The target is a SnoaL-like domain-containing protein from Bacillales.

Target sequence: MLKKDVAVSLSIGKFDEAHSYLSEDVKWNIVNDRVLNGFDKVEEYFKPISKYFDSVTTNFSVDEVIETEEKVVIVGTAVFYKNDEKINIIEACDVYFFDGNKVVELKSYCIPLDKEKWEDF

Starting antibody Fv, with VH and VL each numbered sequentially: VH: QVHLVQSGSELKKPGASVKVSCKASGYSISDYVIKWVRQAPGQGLEWMGWISANLAFPAYAQGFTGRFVFSLDTSVDTAFLEISSLKTEDTGIYYCATDTRYQYVTVQTGPDGLDVWGRGTLVTVSS VL: QSVLTQPPSASGTPGQSVNISCSGSSSNNESSYMYWYQQLPGTAPKLLIYRNNNRPSGVPDRFSGSKSDTSASLAISGLRSEDEADYYCATEDYANMQLLFGGGTKLTVL

Structure prediction before any mutation:
């Protein structure tokens, strides 16, 4: 997979498709949440995320992709539905740091939108 | 000023049901997570689980995945705990709580701290 | 399944310092946050320390928290009679979307 394809897959919650591209010593900084060190901790954290995605319908919009030699930045918007009703909207920016074809660091900014703003989506 | 106002004490017989309310004021309950904690007489705090309008379904701790049902009515900013088929061991104080310091509910990242608590609702189950 | 262990009791005299320990299983790791709650007799719990070592507004700086990979400590300096309460540690089990409480420590100020 291309670096940007790995990054998009991870940002839209398709962890199983991309997890082999995570380094053993990967670091995930979830801003204002926690820092996860090592593949095993990152994989453990993805479990509840995957369960959530299986329980809802999600519309992902990749708004921007910025790629450098060693970095990919994904800017996106996720709209979550249950029974055709919006239940959450999250704007996110994920920064992926690569060493070769492996992700060695992730930095995520995840901002849920206030319900008043949902009407714009 | 965020406050959680809980319903009054309940006295029930085994086999009955009870519905405890937790009304939020000072914010919309749909923007926050409501967490439930039990304290049996003379015992410590016991995590029961949590609910949010942003969840597909409530999250229940082990041991609370049956007779215990969390729900929300966002039109009146109120969370509910319903306990069916009451047993004497259900006797205790039931607290609702939330975290107003960290209202960042992304994707099922789990609970954070509990800086706002209701006063608790005593449920007494005796024959 | 994680278990948090606290001493059932602790004591000190006014003006002394006391430490209350909290130790757990493998789920109490560097990525999990520790919380401390104070429960005065007949009242709801109050958040004392969040995310290992942060104090909410209104909590005196004589309360402090620390955490290692498998254990945490609440330190109370300059003990006062109003500090007599039950103290609970709590940790996240984020893989199972749970919060786990310790059994509580009854602090007596002599």
């Amino acid at each position: 997979m291309l670096k940007k394809d790995v990054a998009v897959s991870l940002s839209i919650g398709k962890f199983d498709e991309a997890h082999s591209y995570l380094s053993e010593d990967v670091k995930w900084n979830i801003v204002n949440d926690r820092v996860l060190n090592g593949f095993d901790k990152v994989e453990e954290y993805f479990k509840p995320i995957s369960k959530y995605f299986d329980s809802v319908t999600t519309n992902f919009s990749v708004d921007e992709v910025i790629e450098t030699e060693e970095k990919v930045v994904i800017v996106g918007t996720a709209v979550f539905y249950k029974n055709d009703e919006k239940i959450n909207i999250i704007e996110a920016c994920d920064v992926y740091f690569f060493d070769g074809n492996k992700v060695v660091e992730l930095k995520s900014y995840c901002i849920p939108l206030d319900k008043e703003k949902w009407e714009d989506f | 000023q965020v406050h959680l106002v809980q319903s009054g004490s309940e006295l029930k017989k085994p086999g009955a049901s009870v519905k405890v309310s937790c009304k939020a004021s000072g914010y919309s309950i749909s923007d926050y997570v409501i967490k439930w904690v039990r304290q049996a007489p003379g015992q410590g705090l016991e995590w029961m689980g949590w609910i949010s309008a942003n969840l597909a379904f409530p999250a229940y701790a082990q041991g609370f995945t049956g007779r215990f049902v969390f729900s929300l009515d966002t039109s009146v900013d109120t969370a509910f705990l319903e306990i069916s088929s009451l047993k004497t061991e259900d006797t205790g104080i039931y607290y609702c709580a939330t975290d107003t310091r960290y209202q960042y509910v992304t994707v099922q990242t789990g609970p954070d701290g509990l800086d706002v608590w209701g006063r608790g609702t005593l449920v007494t189950v005796s024959s | 399944q994680s278990v948090l262990t606290q001493p059932p009791s602790a004591s000190g005299t006014p003006g002394q310092s006391v430490n209350i320990s909290c130790s757990g299983s493998s789920s109490n790791n560097e990525s999990s946050y520790m919380y401390w709650y104070q429960q005065l007799p007949g009242t709801a719990p109050k958040l004392l320390i969040y995310r290992n070592n942060n104090r909410p507004s209104g909590v005196p700086d004589r309360f402090s928290g620390s955490k290692s990979d498998t254990s945490a400590s609440l330190a109370i300096s300059g003990l006062r009679s109003e500090d007599e309460a039950d103290y609970y540690c709590a940790t996240e089990d984020y893989a199972n979307m749970q919060l786990l409480f310790g059994g509580g420590t009854k602090l007596t100020v002599l």

All structures and binding outcomes here are computational estimates, and none has been measured.

## Round 1: VH N54R

What's the predicted binding outcome of VH N54R, in CDR-H2?

Result: An improvement. VH Asn54 hydrogen-bonds to the backbone of target Ile87 and rests against Asn88. Arginine keeps the Asn88 contact and this position's backbone bond to target Tyr52, but trades the Ile87 bond for hydrogen bonds to Asn88 and the Leu113 backbone. Its longer reach probably helps, and N54R joins the parent sequence.

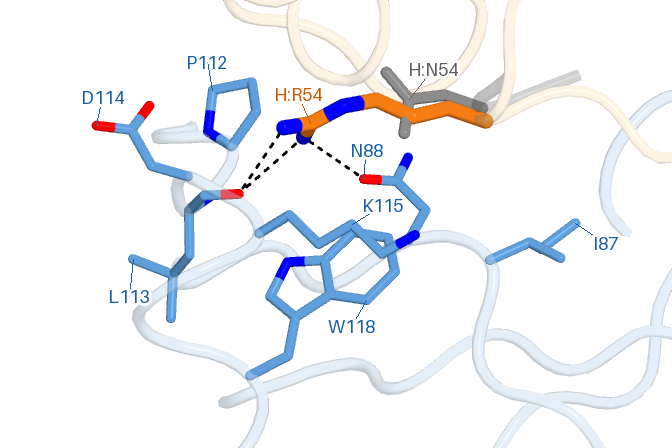
VH N54R near target Ile87, Asn88 and Leu113, with the old side chain gray, the new one orange and target residues blue. Throughout, dashed lines are the polar contacts of just the one model drawn; the discussion ignores those that don't recur across predictions.

## Round 2: VH V107F and VL Y33N

I only have budget for variants that improve binding. Does VH V107F in CDR-H3, with VL Y33N in CDR-L1, qualify?

Result: It doesn't; predicted binding drops sharply. VH Phe107 adds target Phe53 and Ile90 to valine's contacts with Ile49, Tyr52 and Phe80. VL Asn33 still bonds to the target Asp33 backbone but loses the tyrosine's packing against Arg34, and VL Ser31 loses its bond to that arginine. These losses may outweigh the added packing, though the substitutions aren't separated here. Neither is kept.

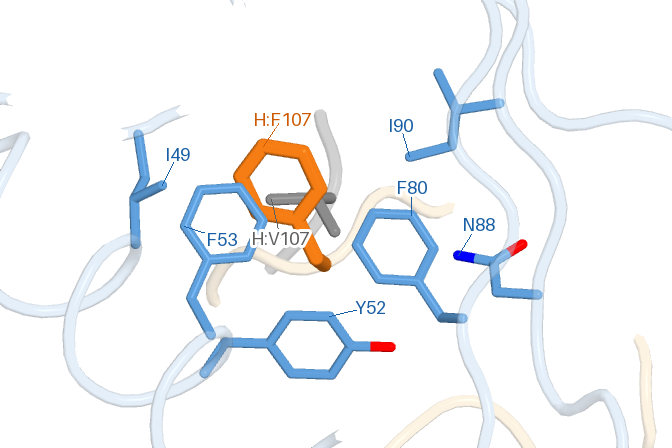
VH V107F among target Ile49, Tyr52, Phe53, Phe80 and Ile90.

## Round 3: VH R54K and Q103R

Relative to the parent sequence, does VH R54K with Q103R in CDR-H3 make a tighter or a looser binder?

Result: Neither; modelled affinity is about the same. VH Lys54 keeps the backbone bond to target Tyr52 and the Asn88 packing, but lacks arginine's bonds to Asn88 and Leu113. VH Gln103 only grazes target Pro112, and its replacement finds no stable partner. Length and positive charge may matter more at VH 54 than those particular bonds. The parent sequence stays.

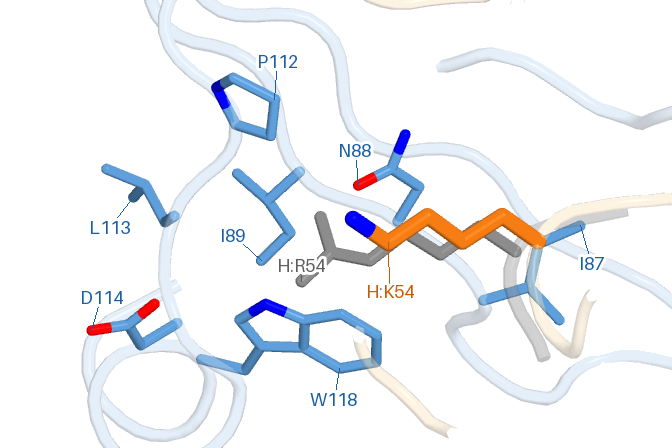
VH R54K near target Asn88, Leu113 and Asp114.

## Round 4: VL S31G

What happens to binding with VL S31G, in CDR-L1?

Result: It is predicted to go down. The backbone of VL Ser31 hydrogen-bonds to target Arg34, whereas glycine only brushes that residue. Glycine has the same backbone atoms, so its extra flexibility may be what lets the bond slip. Serine stays.

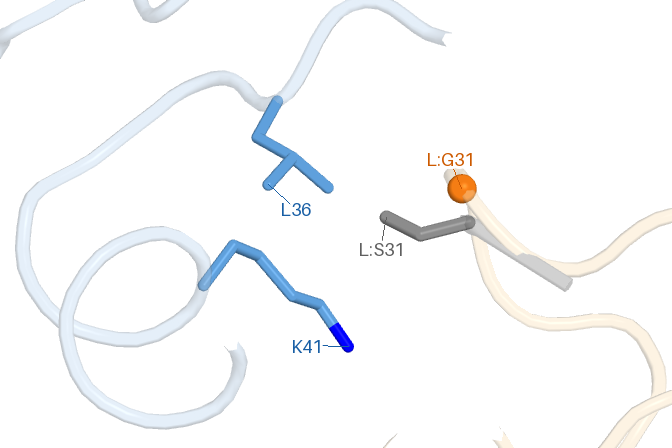
VL S31G with target Leu36 and Lys41.

## Round 5: VH A53L

What's the predicted binding outcome of VH A53L, in CDR-H2?

Result: No meaningful shift. VH Ala53 hardly reaches target Ile87, and leucine makes only glancing contact with Ile87 and Lys115. The added bulk seems to find little to grip, and it is not carried forward.

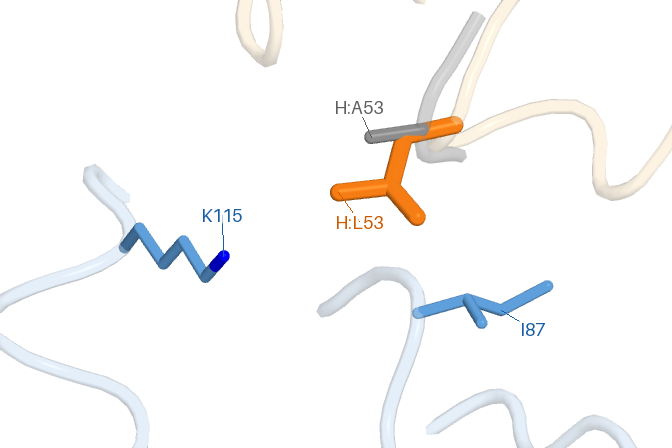
VH A53L beside target Ile87 and Lys115.

## Round 6: VH R54V and Y104L

On a budget reserved for better binders, does VH R54V with Y104L in CDR-H3 qualify?

Result: It doesn't; computed binding falls steeply. VH Leu104 settles against target Ile90 and Pro112, where tyrosine only skims Pro112. VH Val54, however, touches target Ile87 and gives up the bonds to Tyr52, Asn88 and Leu113. The short, nonpolar valine is the likelier culprit, and both substitutions are dropped.

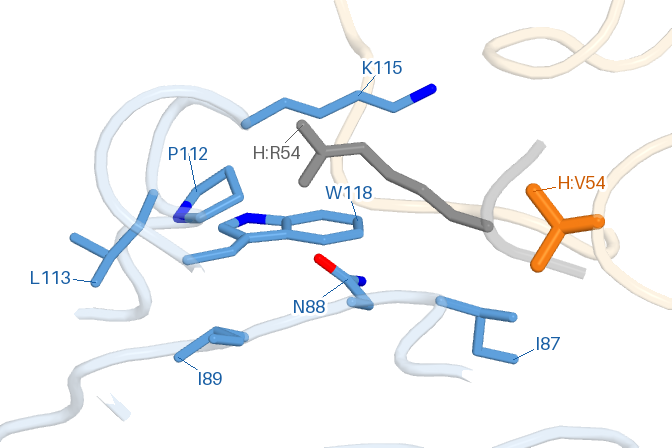
VH R54V near target Ile87, Asn88 and Leu113.

## Round 7: VH R54Y and Y104K

Is the VH R54Y and Y104K variant a tighter or a looser binder than the parent sequence?

Result: Much looser, by prediction. VH Lys104 lies against target Pro112 and gains a salt bridge to Asp114. VH Tyr54 meets target Trp118 but makes none of arginine's hydrogen bonds. The new contacts apparently can't make up for the missing arginine, so the parent sequence stands.

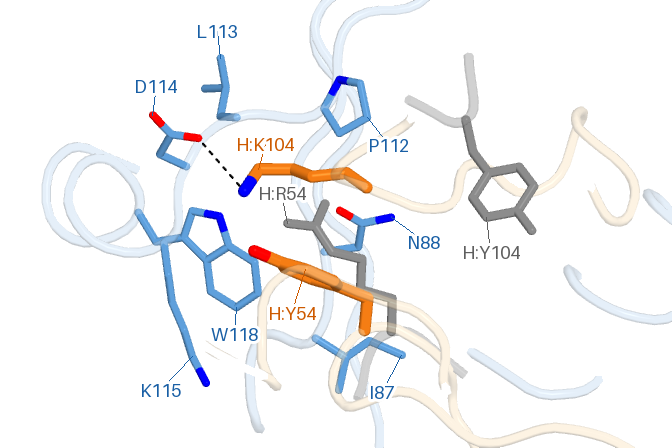
VH R54Y and Y104K with target Asn88, Pro112, Asp114 and Trp118.

## Round 8: VL Y33F

What happens to binding in the VL Y33F variant?

Result: It is expected to go down a long way. Phenylalanine still rests on target Arg34, but without the hydroxyl, the hydrogen bond to the target Asp33 backbone disappears. Some VH contacts shift too, yet the simplest reading is that the hydroxyl helps anchor this loop. Tyrosine stays.

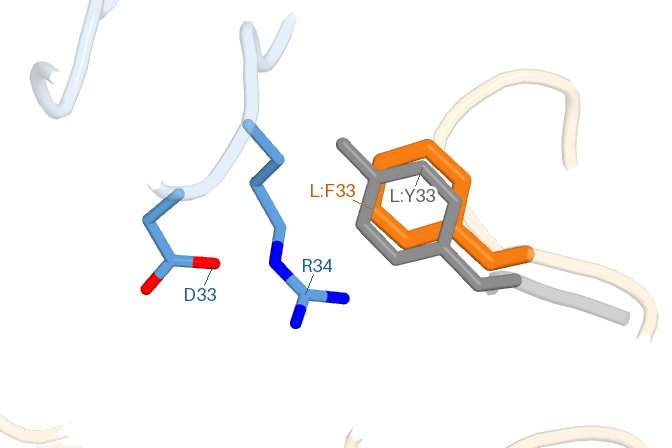
VL Y33F beside target Asp33 and Arg34.

## Round 9: VL S32A and Y33I

What's the predicted binding outcome of VL S32A with Y33I, both in CDR-L1?

Result: A large reduction. In the parent sequence, VL Ser32 just brushes target Arg34, while VL Tyr33 engages both Asp33 and Arg34 of the target. The variant can't be placed reliably, so its contacts are unknown. Losing tyrosine's ring and hydroxyl is a plausible cause, and the pair is discarded.

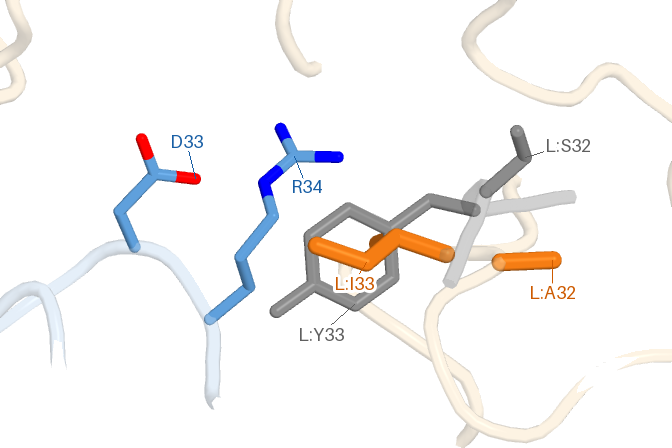
VL S32A and Y33I with target Asp33 and Arg34.

## Round 10: VH R54L and L55V

If only improved binders make the budget, does VH R54L with its CDR-H2 neighbour L55V qualify?

Result: It doesn't; predicted binding is far weaker. VH Val55 leans on target Tyr52 as leucine does. VH Leu54 keeps the backbone bond to Tyr52 and the packing against target Asn88, but loses the bonds to Asn88 and Leu113. Lysine makes the same contacts in round 3 without a penalty, which points toward charge, although the accompanying substitutions differ. Neither change is kept.

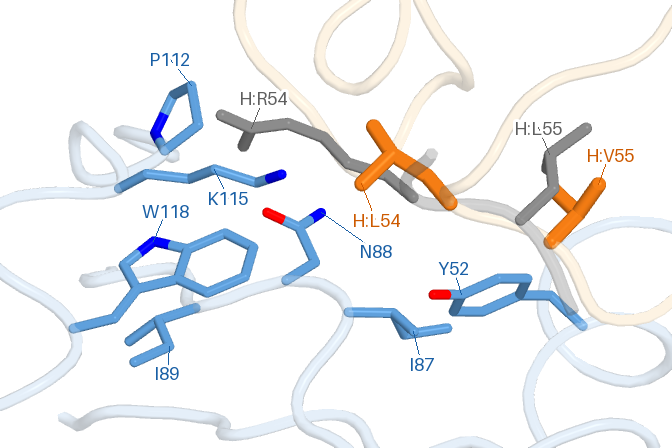
VH R54L and L55V near target Tyr52, Ile87 and Asn88.

## Round 11: VH D31N and V107L

Compared with the parent sequence, does VH D31N in CDR-H1, together with VH V107L, give a tighter or a looser binder?

Result: Tighter, as modelled. VH Asp31 sits close to target Asp114, where the negative charges should repel. Neutral asparagine nestles against Asp114, keeps the bond to the target Lys115 backbone and adds a hydrogen bond to Glu116.

Meanwhile, VH Leu107 retains valine's contacts with target Ile49, Tyr52 and Phe80, and extends across this hydrophobic patch to Phe53 and Ile90. Either change could account for the gain, and both enter the parent sequence.

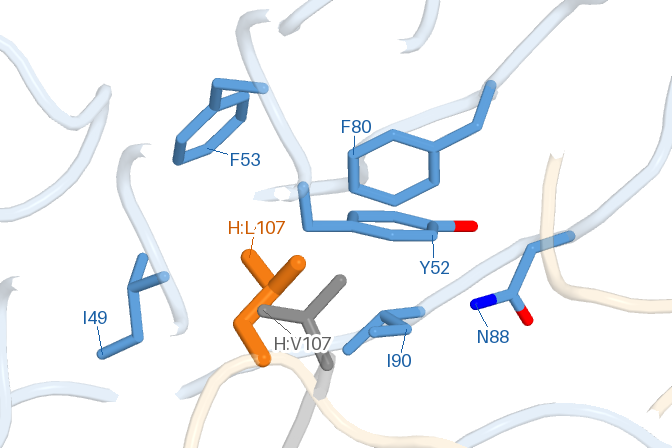
VH V107L among target Ile49, Tyr52, Phe53, Phe80 and Ile90.

## Round 12: VL Y33W

What happens to binding with VL Y33W?

Result: It is predicted to drop sharply. Tryptophan preserves the bond to the target Asp33 backbone and the Arg34 contact, losing only the packing that tyrosine now makes against Asp33. The larger ring may fit awkwardly, but the contacts don't explain so large a loss. Tyrosine is retained.

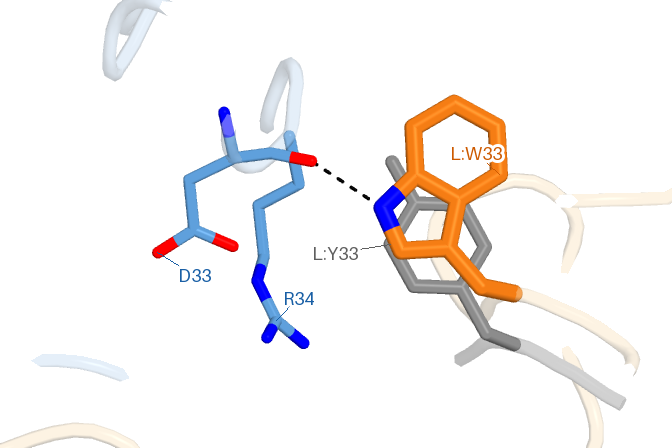
VL Y33W beside target Asp33 and Arg34.

## Round 13: VH Q108I and VL R51P

What's the predicted binding outcome of VH Q108I in CDR-H3 with VL R51P in CDR-L2?

Result: A large reduction. VH Gln108 lies against target Tyr45 and Ile49, bonding to Tyr45 through its backbone, while VL Arg51 bonds to the target Asn32 backbone. The variant has no trustworthy bound structure to compare. Proline could distort its loop, or branched isoleucine could fit poorly. Both are left behind.

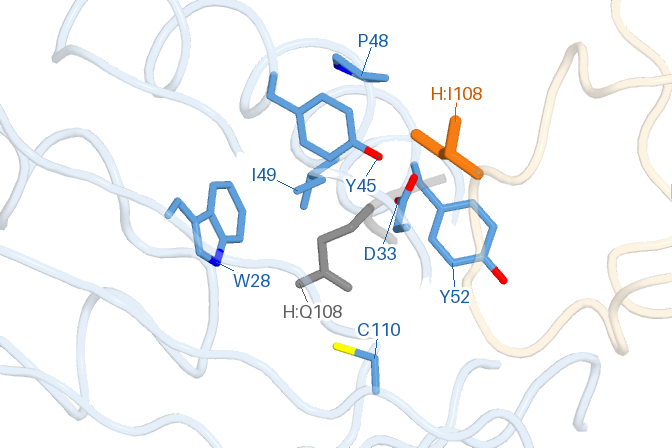
VH Q108I, laid onto the earlier design's pose, near target Tyr45, Pro48 and Ile49.

## Round 14: VH A56K and V105I

With budget only for gains in binding, does VH A56K in CDR-H2 plus V105I in CDR-H3 qualify?

Result: It doesn't; computed binding goes far down. VH Ala56 sits against target Ser55 and bonds through its backbone to Lys82, while VH Val105 lightly touches target Asn88 and Ile90. A lysine might be crowded here or repelled by Lys82, but the variant's placement is too uncertain to tell. The parent sequence is unchanged.

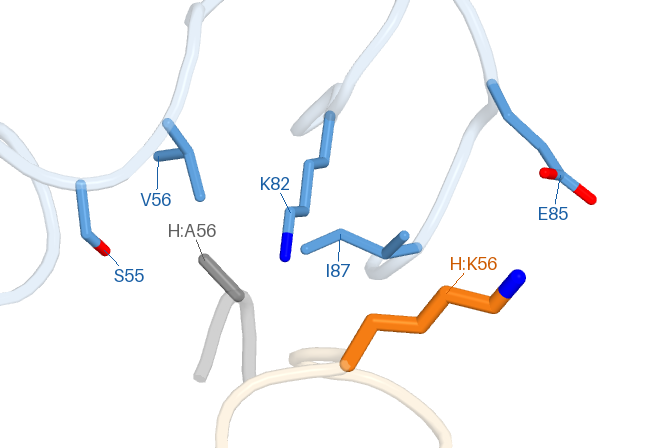
VH A56K, laid onto the earlier design's pose, near target Ser55, Lys82 and Glu85.

## Round 15: VH R54E

Relative to the parent sequence, is VH R54E a tighter or a looser binder?

Result: Far looser, in the prediction. Arginine bonds to target Tyr52, Asn88 and Leu113, whereas glutamate yields no dependable binding mode. Its side chain can't donate hydrogen bonds, and its negative charge may be unwelcome near target Asp114. Arginine stays.

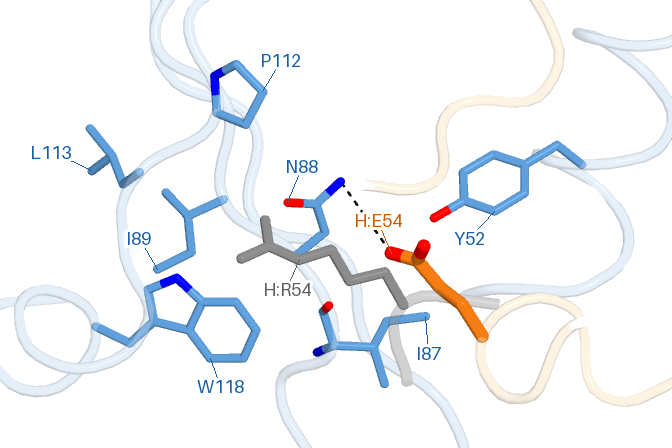
VH R54E with target Tyr52, Asn88 and Leu113.

## Round 16: VH L107F

What happens to binding in the VH L107F variant?

Result: It is expected to stay about level. Phenylalanine touches target Ile49, Tyr52 and Ile90 but loses leucine's contacts with Phe53 and Phe80. The patch seems to accept either side chain, which suggests that VL Y33N is the main problem in round 2. Leucine remains.

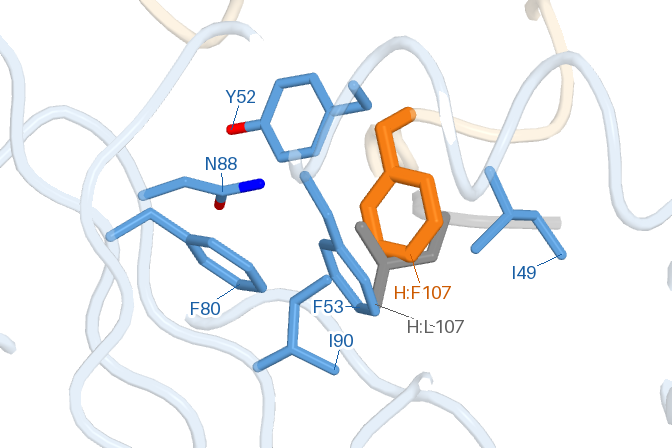
VH L107F among target Ile49, Tyr52, Phe53, Phe80 and Ile90.

## What this target wants

The best design carries VH D31N, N54R and V107L. It is predicted to bind far better than the starting antibody, and its interface is modelled with confidence.

Final sequence: VH: QVHLVQSGSELKKPGASVKVSCKASGYSISNYVIKWVRQAPGQGLEWMGWISARLAFPAYAQGFTGRFVFSLDTSVDTAFLEISSLKTEDTGIYYCATDTRYQYVTLQTGPDGLDVWGRGTLVTVSS VL: QSVLTQPPSASGTPGQSVNISCSGSSSNNESSYMYWYQQLPGTAPKLLIYRNNNRPSGVPDRFSGSKSDTSASLAISGLRSEDEADYYCATEDYANMQLLFGGGTKLTVL

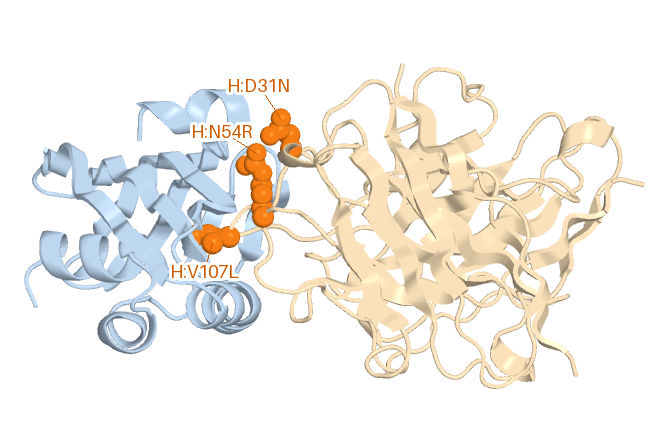
The whole final complex, with the target pale blue, the binder pale orange and the side chains changed by VH D31N, N54R and V107L as orange spheres.

The predictions favor a long, positively charged side chain at VH 54, facing target Asn88 and Leu113. Arginine is the only substitution that improves the design when made alone, and lysine appears tolerated. They also favor neutral asparagine at VH 31, beside target Asp114 and Glu116, paired with a sizeable hydrophobic residue at VH 107. Leucine or phenylalanine suits the patch there around target Ile49, Tyr52 and Ile90.

In VL, the preference is for Tyr33, whose ring and hydroxyl meet target Asp33 and Arg34, and for serine over glycine at position 31. The modelled interface also includes a salt bridge from VL Glu92 to target Arg34 and contacts from VL Tyr94 to target Glu44 and Tyr45, though no round tests them.

The clearest things to avoid are glutamate at VH 54 and replacements for VL Tyr33, even aromatic ones. Variants with valine, leucine or tyrosine at VH 54 also fare badly, as do those altering VH Ala56, VH Gln108 or VL Arg51, but those warnings rest on paired substitutions and are less certain.